# A minibinder for peptide-methionine (S)-S-oxide reductase

The target was peptide-methionine (S)-S-oxide reductase from Selenomonadaceae.

Target sequence: MHKRICLSGADMYELEEVFKEWRGIISVRTGYINAAPNAAHDDVATGTAGGRMGVEICYDPKKIDISQLLDLHFAVVTPYSIDGQGYVRGSMYRAGIFYESAEDEPQIALYLTFLAGKGRCPATGEHLTLNDPNSSAAARRVLHATMERLTSFQPAADEHQGYLSRHPETETYIDLARLRALVKL

Starting binder: MKKKISKEDLRRIAAEFSKQSGGVTPEEKKILIEILEKLLEANPDQFTAEEVERIFEELIRQYQKYDRRFQ

Folding the sequences together gives this model.
């Protein structure tokens, strides 16, 4: 059985590339998470429709688990910024984890507990993002990443899928080569 | 067979796992119990005792995985 999770917190084109080509990830789509029904791209991108911009990830839980998916996500997304992530800013870019099943809540909550420094695993804090300007900030990190029940995902139009693969000249904030060198799943 | 999970059931489940290899401190166990209490409060009558036991087992493995990355 395959499972789904949606993640926000960076430019959705870059997140798409972050999650491609890992064992256990079946598909990745860019789109709009928990936004008003039938919201247009511009409605979400301006904050008018609510919701977040990000990715839908379909995965095989026998091959990859939620903690590994979050290791990837928070290697490139800061959970400590309210709504700024690299080149993008706005409520639609707030770091968020959107899950389908209540049984996933404890794993996500535990991950966020470690990010907040309440557990004993500072590694996730030290691996947060390769490009996080606050990655070296000390003890007073305030967790702004949220976990919410997934209520809807609207895939972006086809022109927004695979965008960076089709436009390799595009300047990006996330260093994918460094990510793949540092993150081991 | 769905059953309501009491706080006593949750404490019993946690006690059964206190002897697992790589066990957690009392403070760390409290964190895991708090997470499960919030799950059960937010999702009343959605989990059997067996399901909660499996979730707790997975949380312990997840905790131990994170802790070992920095030892």
């Amino acid at each position: 059985m395959h499972k789904r999770i949606c993640l926000s917190g960076a430019d959705m084109y870059e997140l798409e590339e972050v999650f491609k080509e890992w064992r256990g990830i079946i598909s990745v789509r860019t789109g709009y998470i928990n936004a008003a029904p039938n919201a247009a791209h511009d409605d979400v991108a301006t904050g008018t429709a609510g919701g977040r911009m990000g990715v839908e990830i379909c995965y095989d839980p026998k091959k990859i688990d939620i903690s590994q998916l979050l290791d990837l996500h928070f290697a490139v997304v800061t959970p400590y910024s309210i709504d700024g992530q690299g080149y993008v800013r706005g409520s639609m870019y707030r770091a968020g984890i959107f899950y389908e099943s209540a049984e996933d809540e404890p794993q996500i909550a535990l991950y966020l507990t470690f990010l907040a420094g309440k557990g004993r695993c500072p590694a996730t804090g030290e691996h947060l993002t390769l490009n996080d300007p606050n990655s070296s900030a000390a003890a007073r990190r305030v967790l702004h990443a949220t976990m919410e029940r997934l209520t809807s995902f609207q895939p972006a139009a086809d022109e927004h899928q695979g965008y960076l693969s089709r436009h390799p000249e595009t300047e990006t904030y996330i260093d994918l080569a460094r990510l793949r060198a540092l993150v081991k799943l | 067979m769905k059953k309501k999970i009491s706080k006593e059931d949750l404490r019993r489940i946690a006690a059964e796992f206190s002897k697992q290899s790589g066990g957690v401190t009392p403070e760390e166990k409290k964190i895991l119990i708090e997470i499960l209490e919030k799950l059960l409060e937010a999702n009343p009558d959605q989990f059997t005792a067996e399901e909660v036991e499996r979730i707790f087992e997975e949380l312990i493995r997840q905790y131990q995985k994170y802790d070992r990355r920095f030892q």

Every structure and binding outcome described here came from computation rather than experiment.

## L59I/Y66F/D67N/R69K

With L59I/Y66F/D67N/R69K, the binder was predicted to hold the target far more loosely, so the starting design remained the incumbent. In binder helix 3, L59 had rested on target P106 and L110, whereas isoleucine, branched nearer the backbone, reached only P106. F66 added target L110, N67 grazed target F114, and K69 preserved a salt bridge to target D71. Binder Q62 lost its hydrogen bond to the backbone of target Q107, which may have contributed.

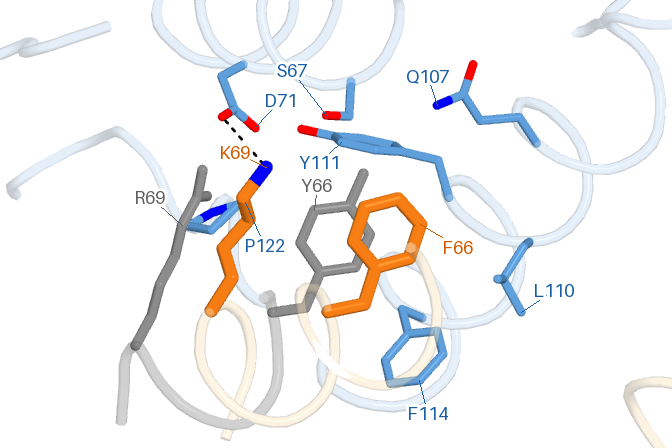
Y66F and R69K, with old side chains gray, new ones orange, and target residues including D71, L110 and F114 blue. Here and below, any dashes link polar atoms that lie close in one sampled model; the text follows the consensus of the predictions, so the two can differ.

## A42K/E58K/K65R

In the model, A42K/E58K/K65R appeared favorable to binding, and this mutant became the incumbent. K42 formed a new salt bridge to target E105, and K58 removed a negative charge close to target D65. R65 retained lysine's hydrogen bond to target S67, adding one to its backbone and a salt bridge to target D71. Better charge complementarity probably helped, although the binder also shifted and no mutation was tested alone.

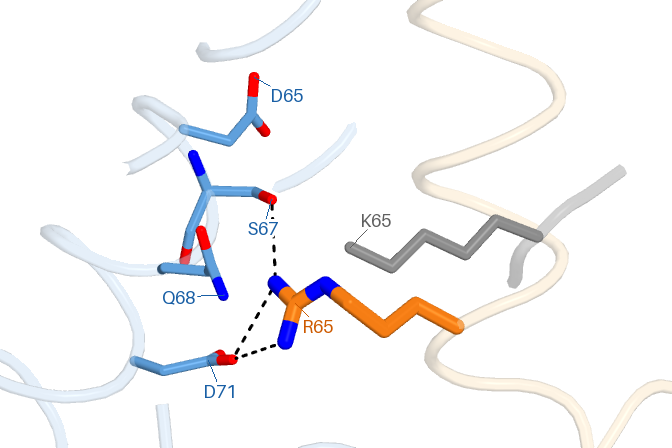
K65R beside target D65, S67, Q68 and D71.

## F47V/L59V/Y66R/R68S

Here F47V/L59V/Y66R/R68S sharply lowered predicted binding. In the incumbent, F47 had covered target A102 and E103, and L59 had met target P106, Q107 and L110. Y66 had lain against target Y111 and F114, and R68 against target T129. The mutant could not be placed reliably, perhaps because so much nonpolar surface was removed.

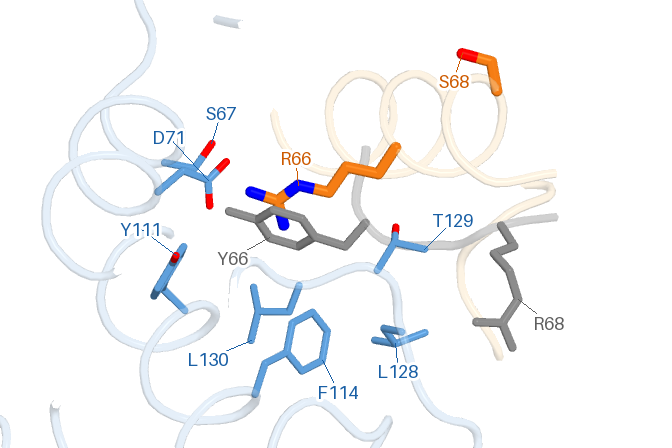
Y66R and R68S laid onto the incumbent's pose, near target Y111, F114 and T129.

## L39K/F47H/R65F

Once L39K/F47H/R65F was introduced, the modelled binder held far more loosely and had no dependable bound position. Lysine put a charge where L39 had fitted against target A102, E105 and P106, and histidine made position 47 more polar. Phenylalanine could not reproduce the polar bonds from R65 to target S67 and D71. Any of these might have been costly.

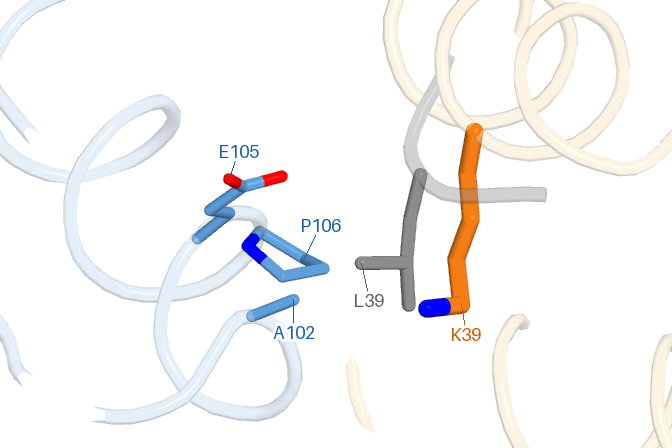
L39K with target A102, E105 and P106.

## E28L/F47H/Y66V/R68T

Placed in the incumbent, E28L/F47H/Y66V/R68T seemed strongly unfavorable to computed binding. The binder moved, L28 and T68 lost hold of target C121 and T129 respectively, and H47 only brushed target A102. Y66 had hydrogen-bonded to target D71 and T129 while touching Y111, F114 and L130; valine kept just F114, suggesting it was too short for the site.

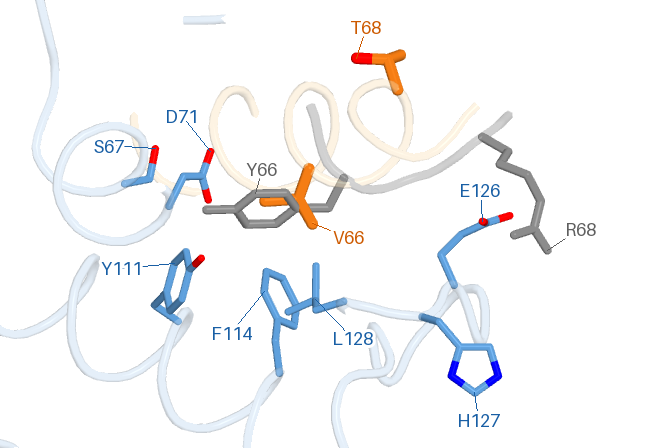
Y66V and R68T near target D71, Y111, F114 and L128.

## I35Q/N43D/Q62L/D67A

I35Q/N43D/Q62L/D67A greatly reduced predicted binding. No trustworthy complex emerged, so the causes could only be inferred. Glutamine brought polarity where I35 had met target P106, A109 and L110, and D43 placed an acid near target E105. L62 lacked the amide that had bonded to target Q107, while A67 shortened a side chain that had touched target L128.

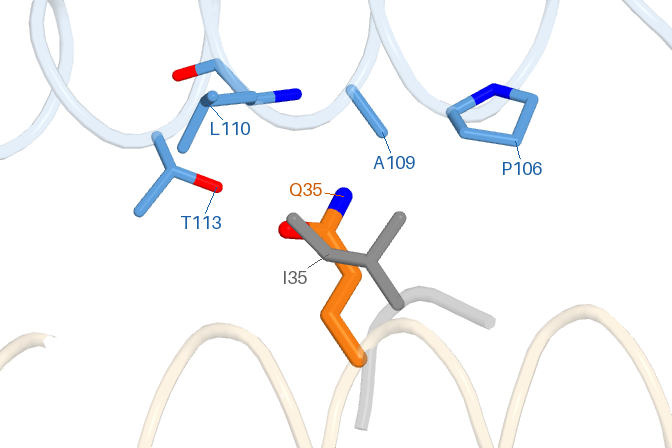
I35Q superimposed on the incumbent's pose, facing target P106, A109 and L110.

## L39I/Q46E/R65L

Carrying L39I/Q46E/R65L, the binder was expected to bind more loosely. I39 kept target E105 and P106 but lost A102, and E46 gave up a marginal contact with that alanine. L65 made no lasting contact where arginine had engaged target S67 and D71. Binder R69 took over the salt bridge as the complex rearranged, apparently without making up the loss.

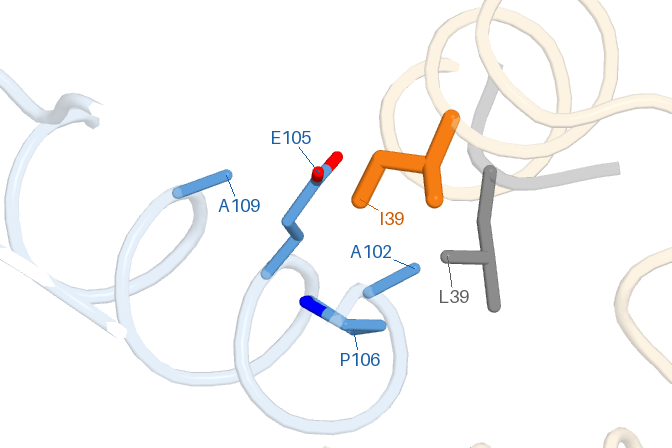
L39I beside target A102, E105, P106 and A109.

## N43Y/Q62L/R65K

The prediction suggested that N43Y/Q62L/R65K was unfavorable to binding. Y43 turned a glancing contact into packing against target A102 and E105, with hydrogen bonds to E105 and R149. However, L62 lost glutamine's hydrogen bonds to target Q107, and K65 kept only a hydrogen bond to target S67. In the shifted complex, these losses plausibly outweighed the tyrosine's new contacts.

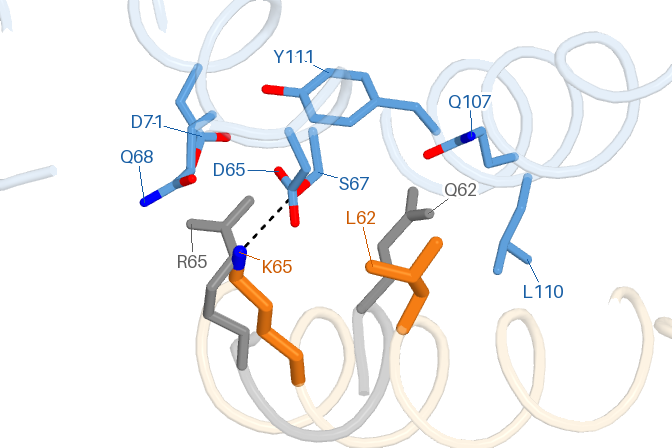
Q62L and R65K with target S67, D71, Q107 and L110.

## L39K/L59F/Q62L/Y66M

Here L39K/L59F/Q62L/Y66M lowered computed binding steeply, leaving the bound arrangement uncertain. Binder L39 and L59 had both touched target P106, and that surface may have tolerated neither a charge nor a bulkier ring. L62 and M66 also lacked the groups that had hydrogen-bonded to target Q107 and D71.

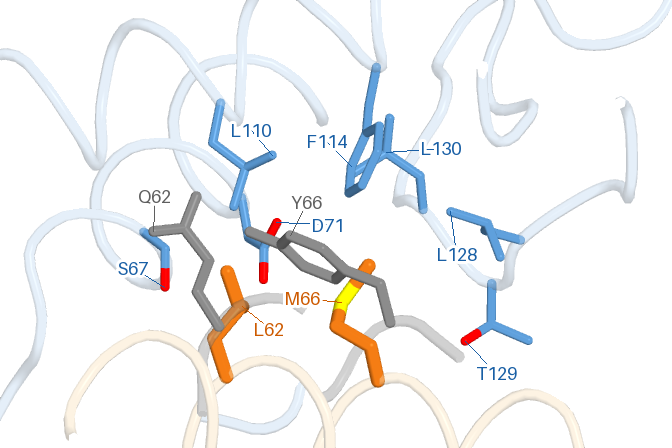
Y66M and Q62L overlaid on the incumbent's pose, near target S67, D71, L110 and F114.

## E28R/I35S/F47Y/R65Q

With E28R/I35S/F47Y/R65Q in place, the binder was predicted to bind much more weakly, and no convincing complex formed. Serine offered little to the nonpolar target residues P106, A109 and L110, and neutral Q65 could not form a salt bridge to target D71. Both were plausible costs, inseparable from replacing E28 beside target C121 or adding a hydroxyl to F47.

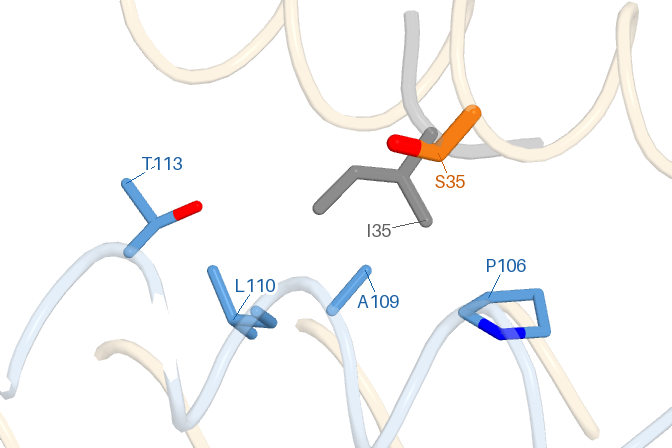
I35S with target P106, A109, L110 and T113.

## E27I/I31V/L59K

E27I/I31V/L59K appeared highly unfavorable to modelled binding, and the mutant's placement was unresolved. E27 had only skimmed target A123, while I31 had leaned on target P122 and A123. L59 had been more central, so burying a lysine against target P106 and L110 seemed the likeliest penalty.

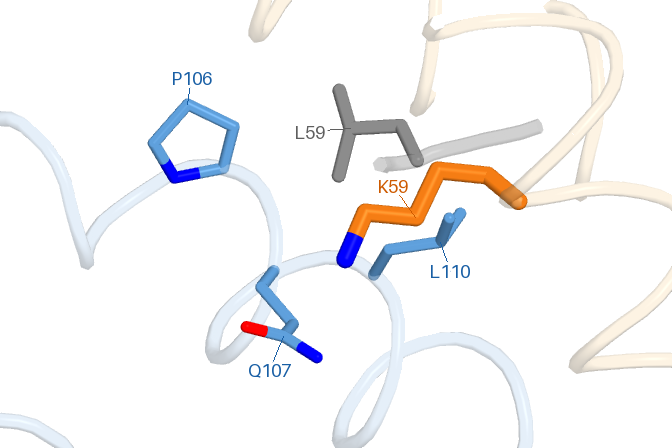
L59K beside target P106, Q107 and L110.

## E28R/L36R/F47R

Here E28R/L36R/F47R cut predicted binding severely. E28 had contacted target C121, L36 target P106, and F47 target A102 and E103. No credible bound structure remained to show what the arginines did. Positive charge seemed a poor substitute for nonpolar packing, even near the target's acids.

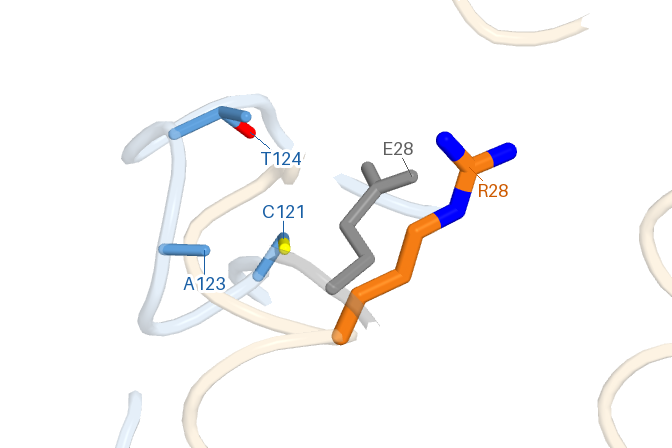
E28R laid onto the incumbent's pose, near target C121, A123 and T124.

## I35L/N43Y/Y66L/R69I

Once I35L/N43Y/Y66L/R69I was introduced, the binder was predicted to bind more tightly, and it became the incumbent. Y43 again hydrogen-bonded to target E105 and R149, this time with binder Q62 and R65 intact. L35 kept only target L110, L66 retained target Y111 and F114, and I69 made faint contacts where arginine had made no steady ones. The binder shifted, settling its F70 against target F114 and L115. The gain may have come from Y43, this repacking, or both.

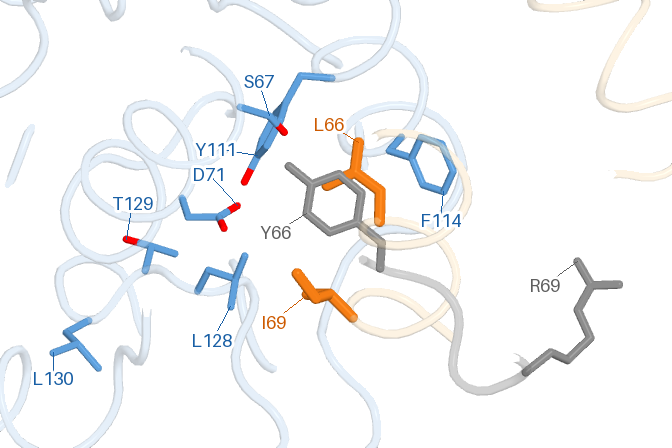
Y66L and R69I near target D71, Y111, F114 and T129.

## L36G/K38T/Q71N

In the new incumbent, L36G/K38T/Q71N seemed favorable to predicted binding, and all three mutations were carried forward. The binder's terminal N71 hydrogen-bonded to target K118, which glutamine had merely grazed. Neither G36 nor T38 engaged the target, and binder L32 and L39 lost contact with target L110 and A102 respectively. The new bond may have helped, but the contacts did not fully explain the gain.

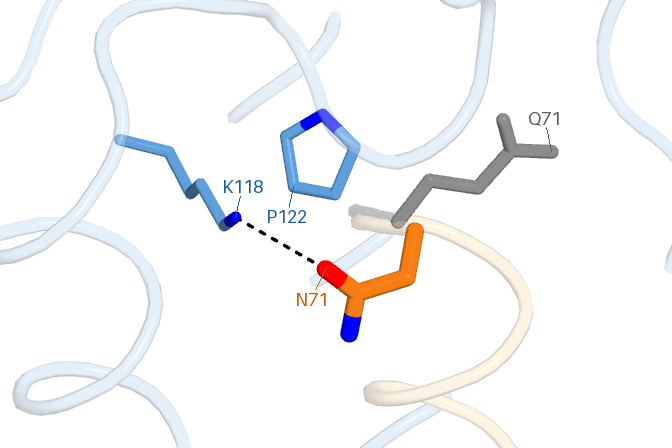
Q71N with target K118 and P122.

## Y63V/L66S/F70W

Here Y63V/L66S/F70W lowered computed binding. All three original side chains had packed against target F114. V63 reached only target L110, S66 lost target Y111 and scarcely met F114, and W70, despite its size, just brushed target K118. Loss of the nonpolar cluster around target F114 was the probable cause.

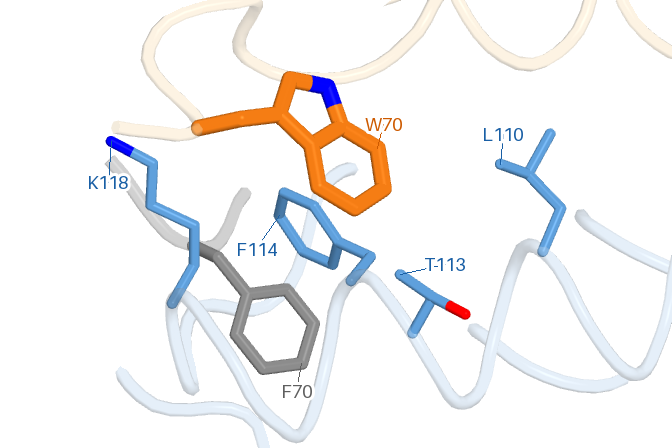
F70W with the old binder laid onto the new pose, near target L110, F114 and K118.

## K42A/A49E/Q62L/R65K

With K42A/A49E/Q62L/R65K, the binder was expected to hold the target more loosely. A42 forfeited the salt bridge to target E105, and L62 still touched target Q107 and L110 but made no hydrogen bonds. Position 49 stayed clear of the target. K65 kept links to target S67 and D71 despite a shift, losing the backbone bond, so binder positions 42 and 62 were the stronger suspects.

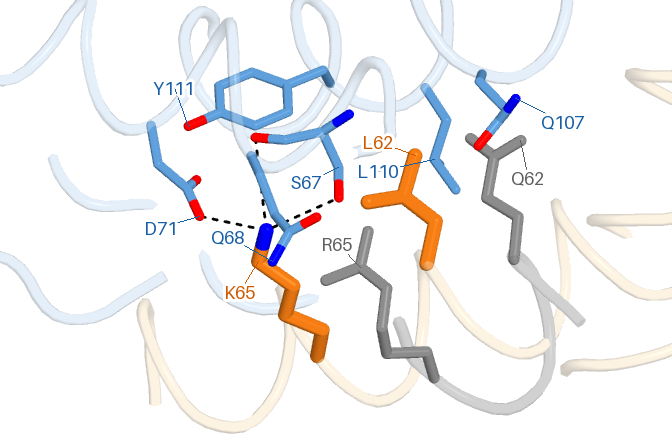
Q62L and R65K beside target S67, D71, Q107 and L110.

## What the predictions favored

The best design combined A42K/E58K/K65R, I35L/N43Y/Y66L/R69I and L36G/K38T/Q71N. Its interface was modelled with confidence, and its predicted binding was far better than that of the starting design.

Final binder: MKKKISKEDLRRIAAEFSKQSGGVTPEEKKILIELGETLLEKYPDQFTAEEVERIFEKLIRQYQRLDRIFN

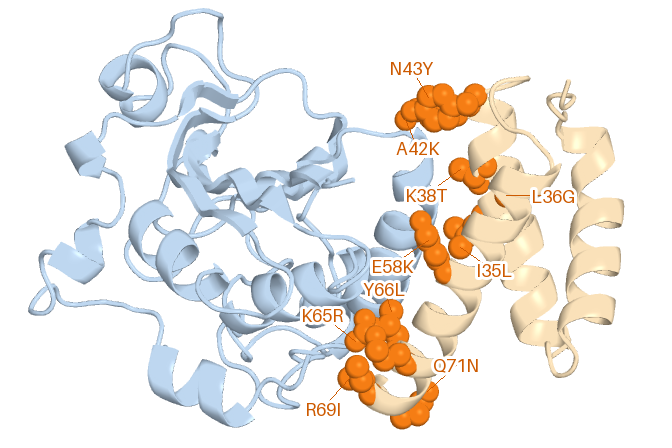
The final complex, with the target pale blue, the binder pale orange, and side chains that differ from the start as orange spheres.

Because mutations always came in groups, individual preferences remained inferences. The predictions favored a nonpolar binder face along the target helix running from A102 to L115. Binder F47 covered target A102 and E103, the aliphatic L35, L39, I55 and L59 lined target P106 and L110, and Y63, L66 and F70 surrounded target F114.

Around this face, they favored matched polar partners: binder Q62 for target Q107, R65 for target S67 and D71, K42 for target E105, Y43 for target E105 and R149, and possibly N71 for target K118. Lysine seemed preferable to an acid at binder position 58, near target D65.

The changes to avoid in the binder, judging by the mutants that carried them, were polar or charged residues at 35 and 39, any tested replacement of F47, L59 or R65, leucine at 62, and small side chains at 63 and 66.